# Changing a minibinder against a Bacillota cytoplasmic protein

The target is a cytoplasmic protein from unclassified Bacillota, or possibly one domain of it: MRVAVSVFDLHIPGVTSLKGKRKVIKSLIHRLRNRFNLSVSEIGYQDLWQRAELGMAVVCYNGAGTDSILEQIFTFIEAENGIEIIATRSEHY

The first working design is a 64-residue minibinder: SKEARIKELRKKIKRYSRAAFHLEQRLQELAGSGDEEFKARIKETIRIYRRLKKKAVAELEALQ

Predicted starting complex, target first:
């Protein structure tokens, strides 16, 4: 059994308020939870309009499974209109 | 269909290439800054985009 922890640093250039950012991030988190068996929360930049940091954890049978799921998550977020991935970091346990 | 997949792959390749290019520019803009951890995270993200592009190119070539 392997656990991957990943952090995504996101830019949301089209947002003009904290309320607007929260709607975008809440929607993304909801869709991530529906598509993937993961834990996810906004963990940074809560007070910035166009920035968010998402932390997530995913469990898989082995390291190849965690790498595959992390790539699927990356492509899911990357495909999201109006969201840019600035930086990411993953750790495996 | 095969034609729909080819179109999707070409769109992905273009999008990944552009994303990597923009991050490379951002990394250059930070060249004088001391935030090495943030730079390392950007570098990792560029590597991911390049890997995704390489996979999409390989799949596209297999379909043609």

The target site combines a helical surface (Glu71, Phe74, Thr75, Glu78) with strand residues (Asp9, Arg51, and Glu84 through Arg89). All structures and shifts in binding described here are computed predictions, untested by measurement.

## 1. Leu52→Ser

Problem: Binder Leu52, on helix 2, rests against target Glu71, Phe74 and Thr75. Is the Leu52→Ser mutant predicted to bind more or less avidly than the working design?

Solution: Far less avidly, so leucine stays. No reliable bound arrangement emerges, and serine is probably too small and polar to cover this patch.

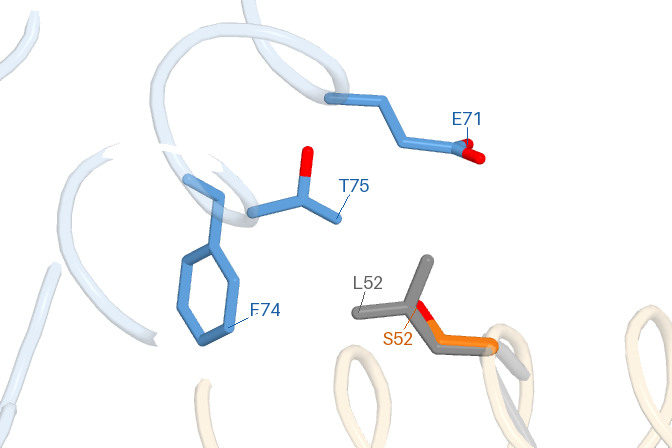
Leu52→Ser is overlaid on the earlier pose, with the old side chain gray, the new one orange, and target Glu71, Phe74 and Thr75 blue. Each close-up shows one of several predicted models, with close polar atoms joined by dashes; a bond that most other predictions lack is treated as absent in the text.

## 2. Tyr49→Glu

Problem: Binder Tyr49, on helix 2, lies against target Phe74 and Glu78. Does Tyr49→Glu strengthen predicted binding?

Solution: No, it weakens greatly, and tyrosine stays. The mutant's placement is uncertain. It likely suffers from losing an aromatic ring and bringing negative charge toward target Glu78.

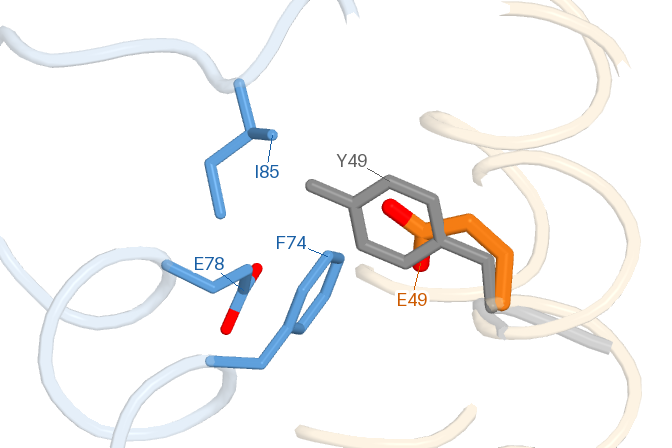
Tyr49→Glu is overlaid on the earlier pose beside target Phe74, Glu78 and Ile85.

## 3. Arg15→Asn

Problem: Binder Arg15, on helix 1, leans on target Glu78 and forms a salt bridge with it. Does Arg15→Asn send predicted binding up, down or flat?

Solution: Sharply down, so arginine stays. No dependable complex is modelled. Short, neutral asparagine presumably cannot replace arginine's reach and charge.

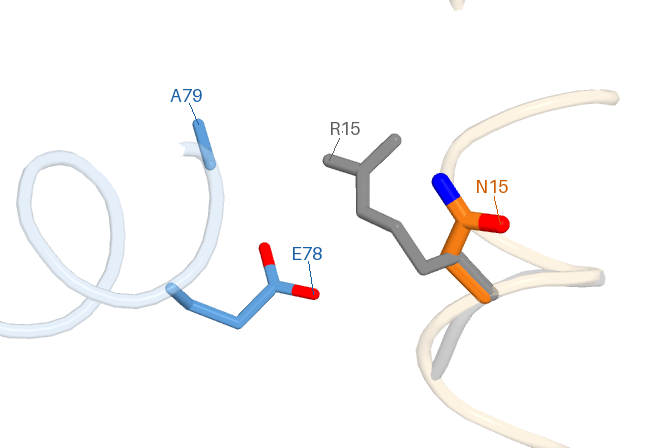
Arg15→Asn is overlaid on the earlier pose beside target Glu78 and Ala79.

## 4. Ile48→Leu

Problem: Binder Ile48, on helix 2, touches target Phe74. Is the Ile48→Leu mutant expected to bind more or less avidly?

Solution: Less avidly, and isoleucine stays. The new contacts are uncertain. Both side chains are nonpolar and equal in size, so branching may matter here.

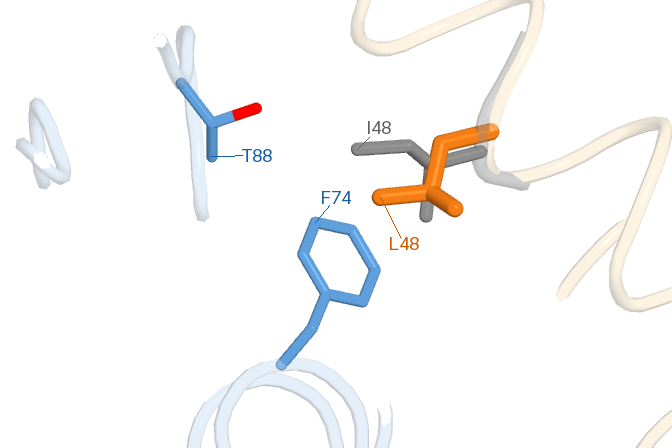
Ile48→Leu appears with target Phe74 and Thr88.

## 5. Arg15→Met and Arg51→Met

Problem: Binder Arg15 pairs with target Glu78, and binder Arg51, on helix 2, with target Glu71. Do Arg15→Met and Arg51→Met together strengthen modelled binding?

Solution: No, it becomes much weaker, and neither is kept. The mutant cannot be placed reliably. Losing both salt bridges is a plausible cause, though each change's share is unknown.

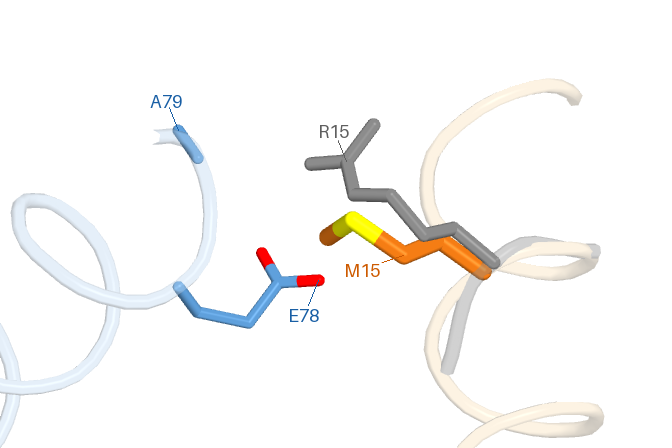
Arg15→Met is overlaid on the earlier pose beside target Glu78 and Ala79.

## 6. Thr45→Met

Problem: Binder Thr45, on helix 2, touches target Phe74 and hydrogen-bonds to the backbone of target Thr88. Up, down or flat: where does Thr45→Met take predicted binding?

Solution: Far down, so threonine stays. The bound geometry is unresolved. Methionine lacks the hydroxyl and may be too long for this space.

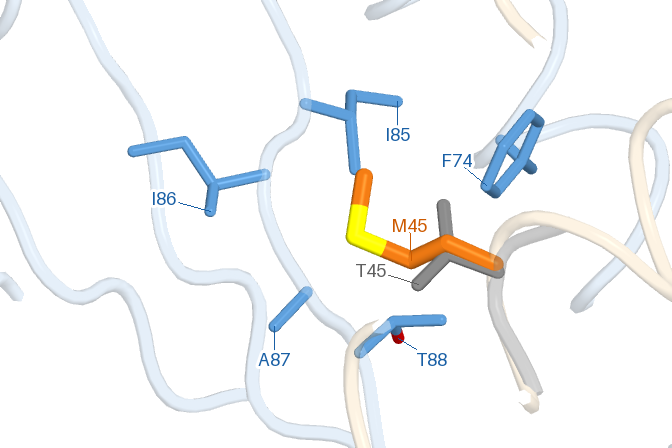
Thr45→Met is overlaid on the earlier pose beside target Phe74 and Ile85 through Thr88.

## 7. Phe38→Leu

Problem: Binder Phe38, on helix 2, covers target Ile86 and Ala87. Is the Phe38→Leu mutant predicted to bind more or less avidly?

Solution: Less avidly, and phenylalanine stays. Leucine makes no lasting contact, and binder Arg41 loses touch with target Ala87. The larger ring seems to reach the strand better.

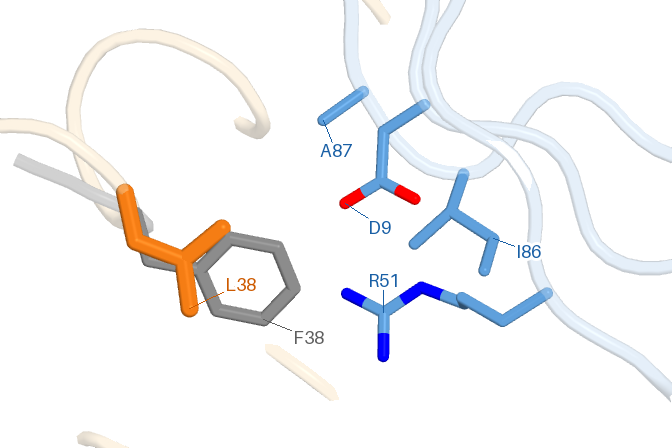
Phe38→Leu appears with target Asp9, Arg51, Ile86 and Ala87.

## 8. Thr45→Gln

Problem: Binder Thr45 contacts both target Phe74 and the target's Thr88 backbone. Does Thr45→Gln strengthen computed binding?

Solution: No, it weakens greatly, and the change is dropped. No convincing pose emerges. Glutamine can hydrogen-bond yet fares as methionine does, suggesting that this position needs a compact side chain.

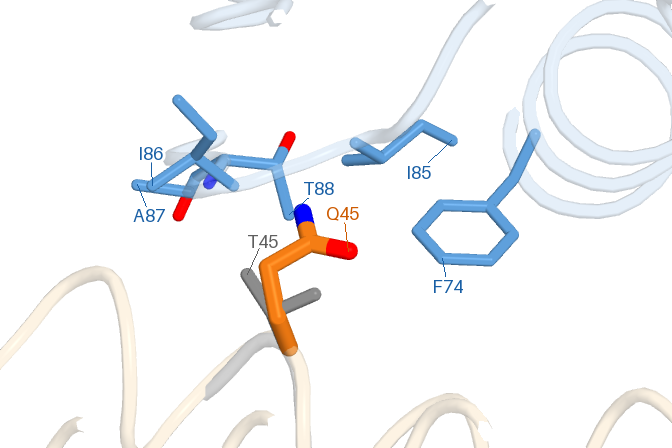
Thr45→Gln is overlaid on the earlier pose beside target Phe74 and Ile85 through Thr88.

## 9. Tyr16→His and Arg51→Asn

Problem: Binder Tyr16, on helix 1, rests on target Glu78, while binder Arg51 pairs with target Glu71. With Tyr16→His and Arg51→Asn, is predicted binding up, down or flat?

Solution: Steeply down, and neither is kept. The interface is uncertain. A smaller ring, a missing salt bridge or both could be responsible.

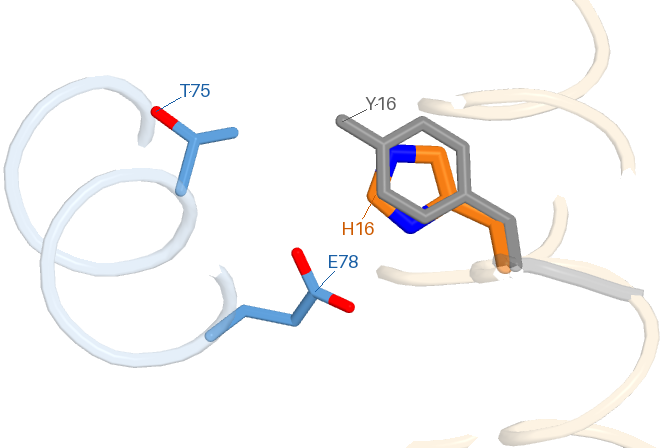
Tyr16→His is overlaid on the earlier pose beside target Thr75 and Glu78.

## 10. Tyr16→Lys

Problem: Binder Tyr16 lies against target Glu78. Is the Tyr16→Lys mutant expected to bind more or less avidly?

Solution: Less avidly, so tyrosine stays. Lysine forms a salt bridge with target Glu78, but binder Glu37 loses its bridge to target Arg89, and binder Leu52 leaves target Thr75. The new pairing apparently cannot repay the loss of the ring and these contacts.

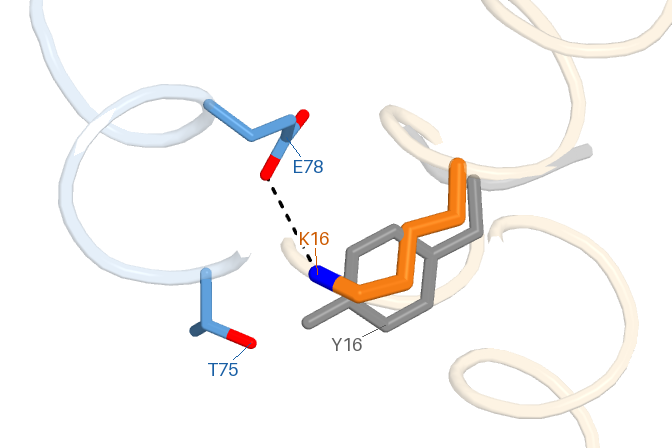
Tyr16→Lys appears with target Thr75 and Glu78.

## 11. Arg15→Lys

Problem: Binder Arg15 meets target Glu78 through packing and a salt bridge. Does Arg15→Lys strengthen predicted binding?

Solution: No, it gets weaker, and arginine stays. Lysine keeps both interactions and adds a hydrogen bond to that glutamate's backbone. Elsewhere, binder Arg26 and Phe38 lose contact with target Ile86 and Ala87 respectively, although binder Arg41's charge is no longer close to target Arg89. Positive charge alone seems insufficient to preserve the wider fit.

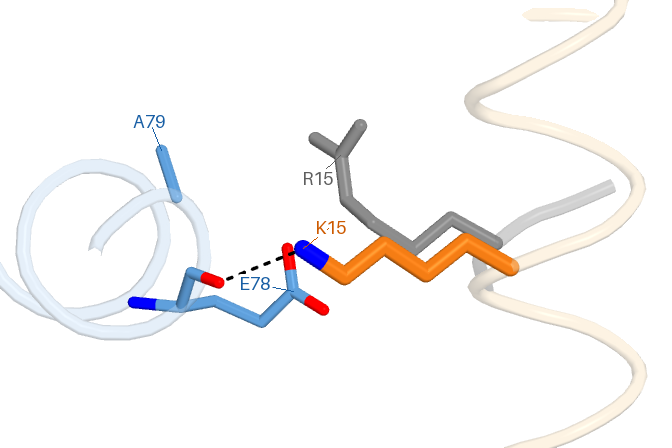
Arg15→Lys appears with target Glu78 and Ala79.

## 12. Arg15→Gln and Leu52→Met

Problem: Binder Arg15 pairs with target Glu78, and binder Leu52 covers target Glu71, Phe74 and Thr75. With Arg15→Gln and Leu52→Met, is modelled binding up, down or flat?

Solution: Far down, and both are dropped. No trustworthy pose is found. Lost charge and altered packing may each contribute.

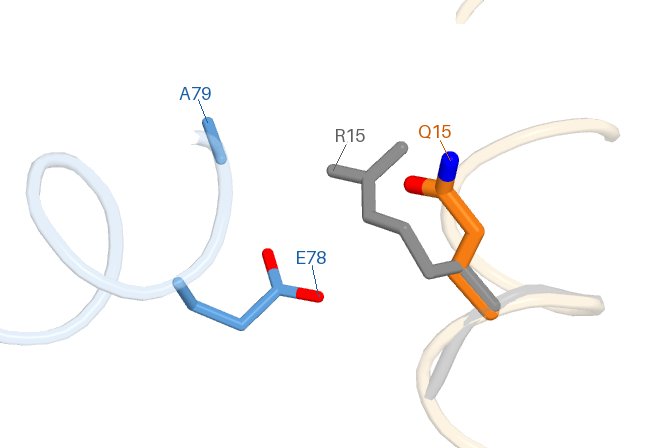
Arg15→Gln is overlaid on the earlier pose beside target Glu78 and Ala79.

## 13. Tyr49→Asn

Problem: Binder Tyr49 spans target Phe74 and Glu78. Is the Tyr49→Asn mutant predicted to bind more or less avidly?

Solution: Much less avidly, so tyrosine stays. The mutant's position is unresolved. Neutral asparagine suffers as glutamate does, pointing to the missing ring as a shared cause.

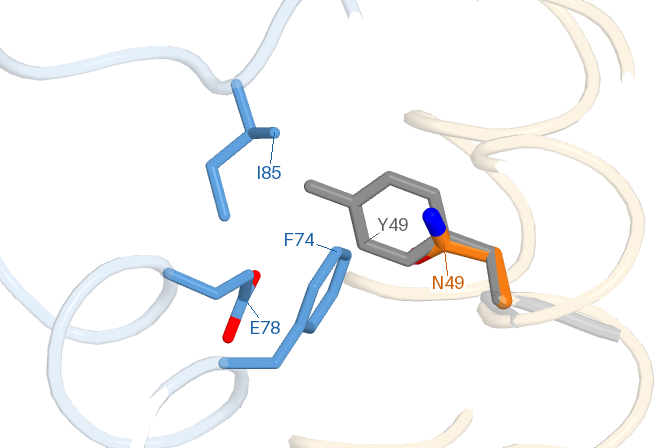
Tyr49→Asn is overlaid on the earlier pose beside target Phe74, Glu78 and Ile85.

## 14. Leu52→Lys

Problem: Binder Leu52 sits against target Glu71, Phe74 and Thr75. Does Leu52→Lys strengthen computed binding?

Solution: No, it becomes far weaker, and leucine stays. Lysine could in principle pair with target Glu71, but no reliable complex emerges. Together with serine, this suggests a need for well-fitted nonpolar bulk.

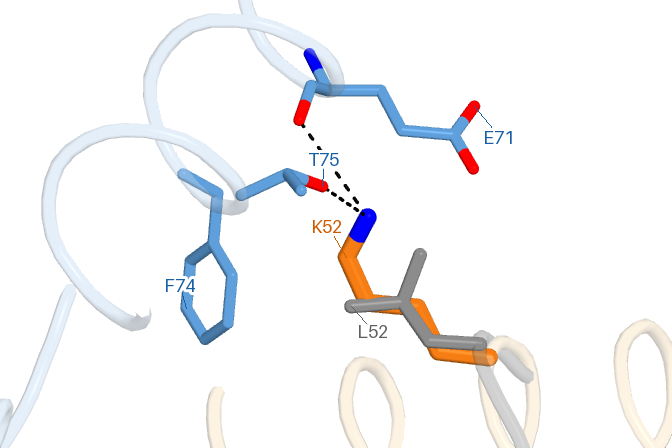
Leu52→Lys appears with target Glu71, Phe74 and Thr75.

## 15. Arg41→Gly

Problem: Binder Arg41, on helix 2, forms a salt bridge with target Glu53 and touches target Ala87 and Arg89, close to the latter's positive charge. Up, down or flat: where does Arg41→Gly take predicted binding?

Solution: Sharply up, and this becomes the working design. Gly41 makes a backbone-to-backbone hydrogen bond with target Thr88. Removing the side chain probably relieves repulsion and lets the helix approach the strand, outweighing the lost salt bridge.

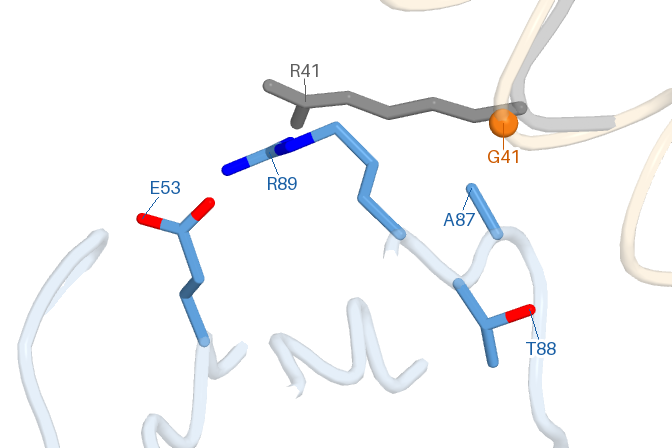
Arg41→Gly appears with target Glu53, Ala87, Thr88 and Arg89.

## 16. Ala19→Lys and Arg26→Tyr

Problem: On binder helix 1, Ala19 has no lasting target contact, while Arg26 rests on target Ile86 near the like charge of target Arg51. With Ala19→Lys and Arg26→Tyr, is the mutant expected to bind more or less avidly?

Solution: More avidly, and both join Gly41 in the working design. Lys19 only grazes target Glu78 and Glu84, and Tyr26 keeps the contact with target Ile86. Binder Ile48 now reaches target Thr88 and binder Tyr49 hydrogen-bonds to target Glu78, while binder Leu52 leaves target Thr75. Reduced repulsion at position 26 may help, but neither change can be credited alone.

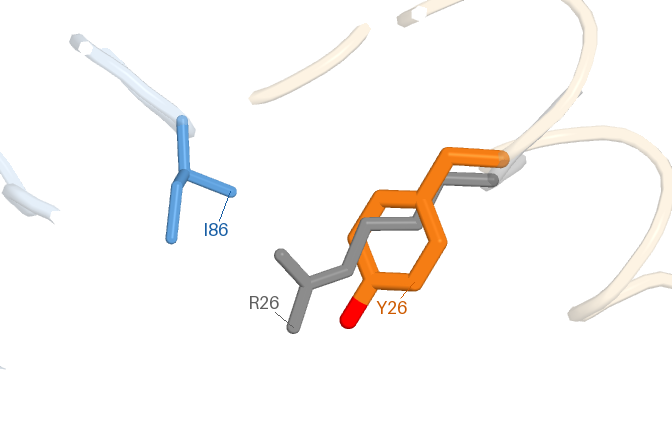
Arg26→Tyr appears with target Ile86.

## 17. Gly41→Arg and Ile42→Met

Problem: Binder Gly41 hydrogen-bonds to the backbone of target Thr88, and its neighbour Ile42 just brushes target Ile86 and Ala87. Do Gly41→Arg and Ile42→Met strengthen predicted binding?

Solution: No, it weakens greatly, and neither is kept. Arg41 lies against target Ala87, Thr88 and Arg89, bringing like charges together and losing the backbone bond, while Met42 remains peripheral. Binder Ile48 and Tyr49 lose their recently gained interactions, though binder Leu52 regains target Thr75. Given mutant 15, arginine is the likelier cause.

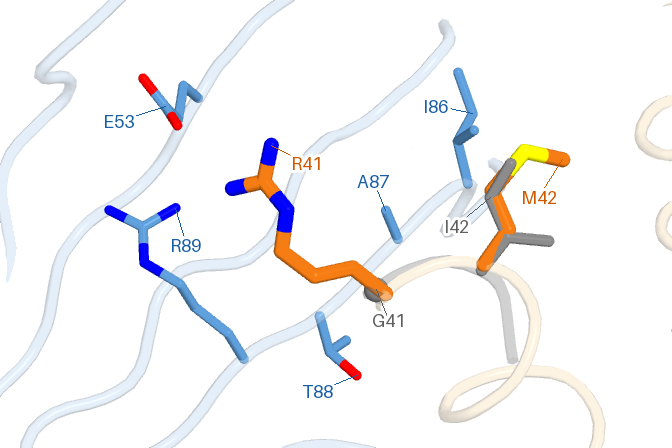
Gly41→Arg and Ile42→Met appear with target Glu53 and Ile86 through Arg89.

## 18. Lys2→Arg

Problem: Binder Lys2, on helix 1, makes no persistent target contact. With Lys2→Arg, is predicted binding up, down or flat?

Solution: About flat, and lysine stays. Arginine also finds no steady partner, so this charge-preserving change probably leaves the interface alone.

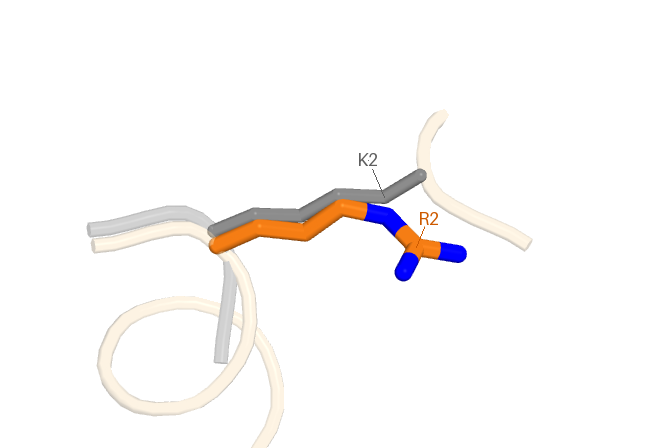
Lys2→Arg appears with no target residue near enough to draw.

## What the predictions favor

The best design carries Ala19→Lys, Arg26→Tyr and Arg41→Gly, and is predicted to bind far better than the start, with a confidently modelled interface: SKEARIKELRKKIKRYSRKAFHLEQYLQELAGSGDEEFKAGIKETIRIYRRLKKKAVAELEALQ

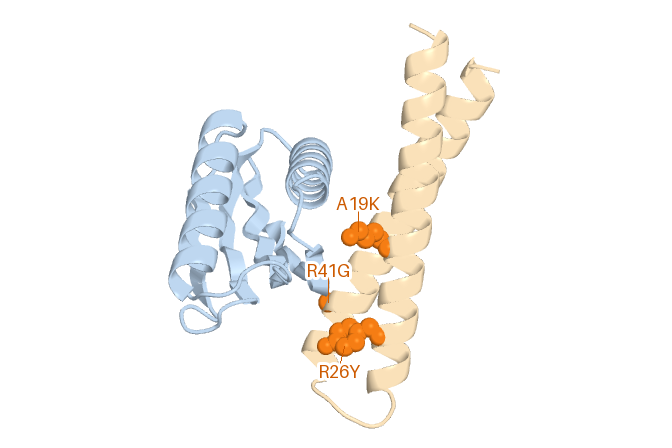
The final complex shows the target in pale blue and the binder in pale orange, with side chains that differ from the start as orange spheres.

Against the target helix, the predictions favor binder Ile48, Tyr49 and Leu52 gathered around target Phe74, with an aromatic ring at 49 and closely fitting nonpolar side chains at the other two. They favor binder Arg15 opposite target Glu78, even over lysine, and tyrosine over lysine at 16, although Tyr16 is not among the final contacts. Binder Arg51 and Lys55 pair with target Glu71, but neither is tested alone.

Along the target strand, they favor a close approach, with glycine at binder position 41 and compact threonine at 45 both hydrogen-bonding to target Thr88. Binder Leu23, Tyr26 and Phe38 supply nonpolar and aromatic cover for target Ile86.

They argue against long side chains at binder position 45, smaller replacements for the rings at 38 and 49, polar residues at 52, and a bulky positive residue at 41 facing target Arg89.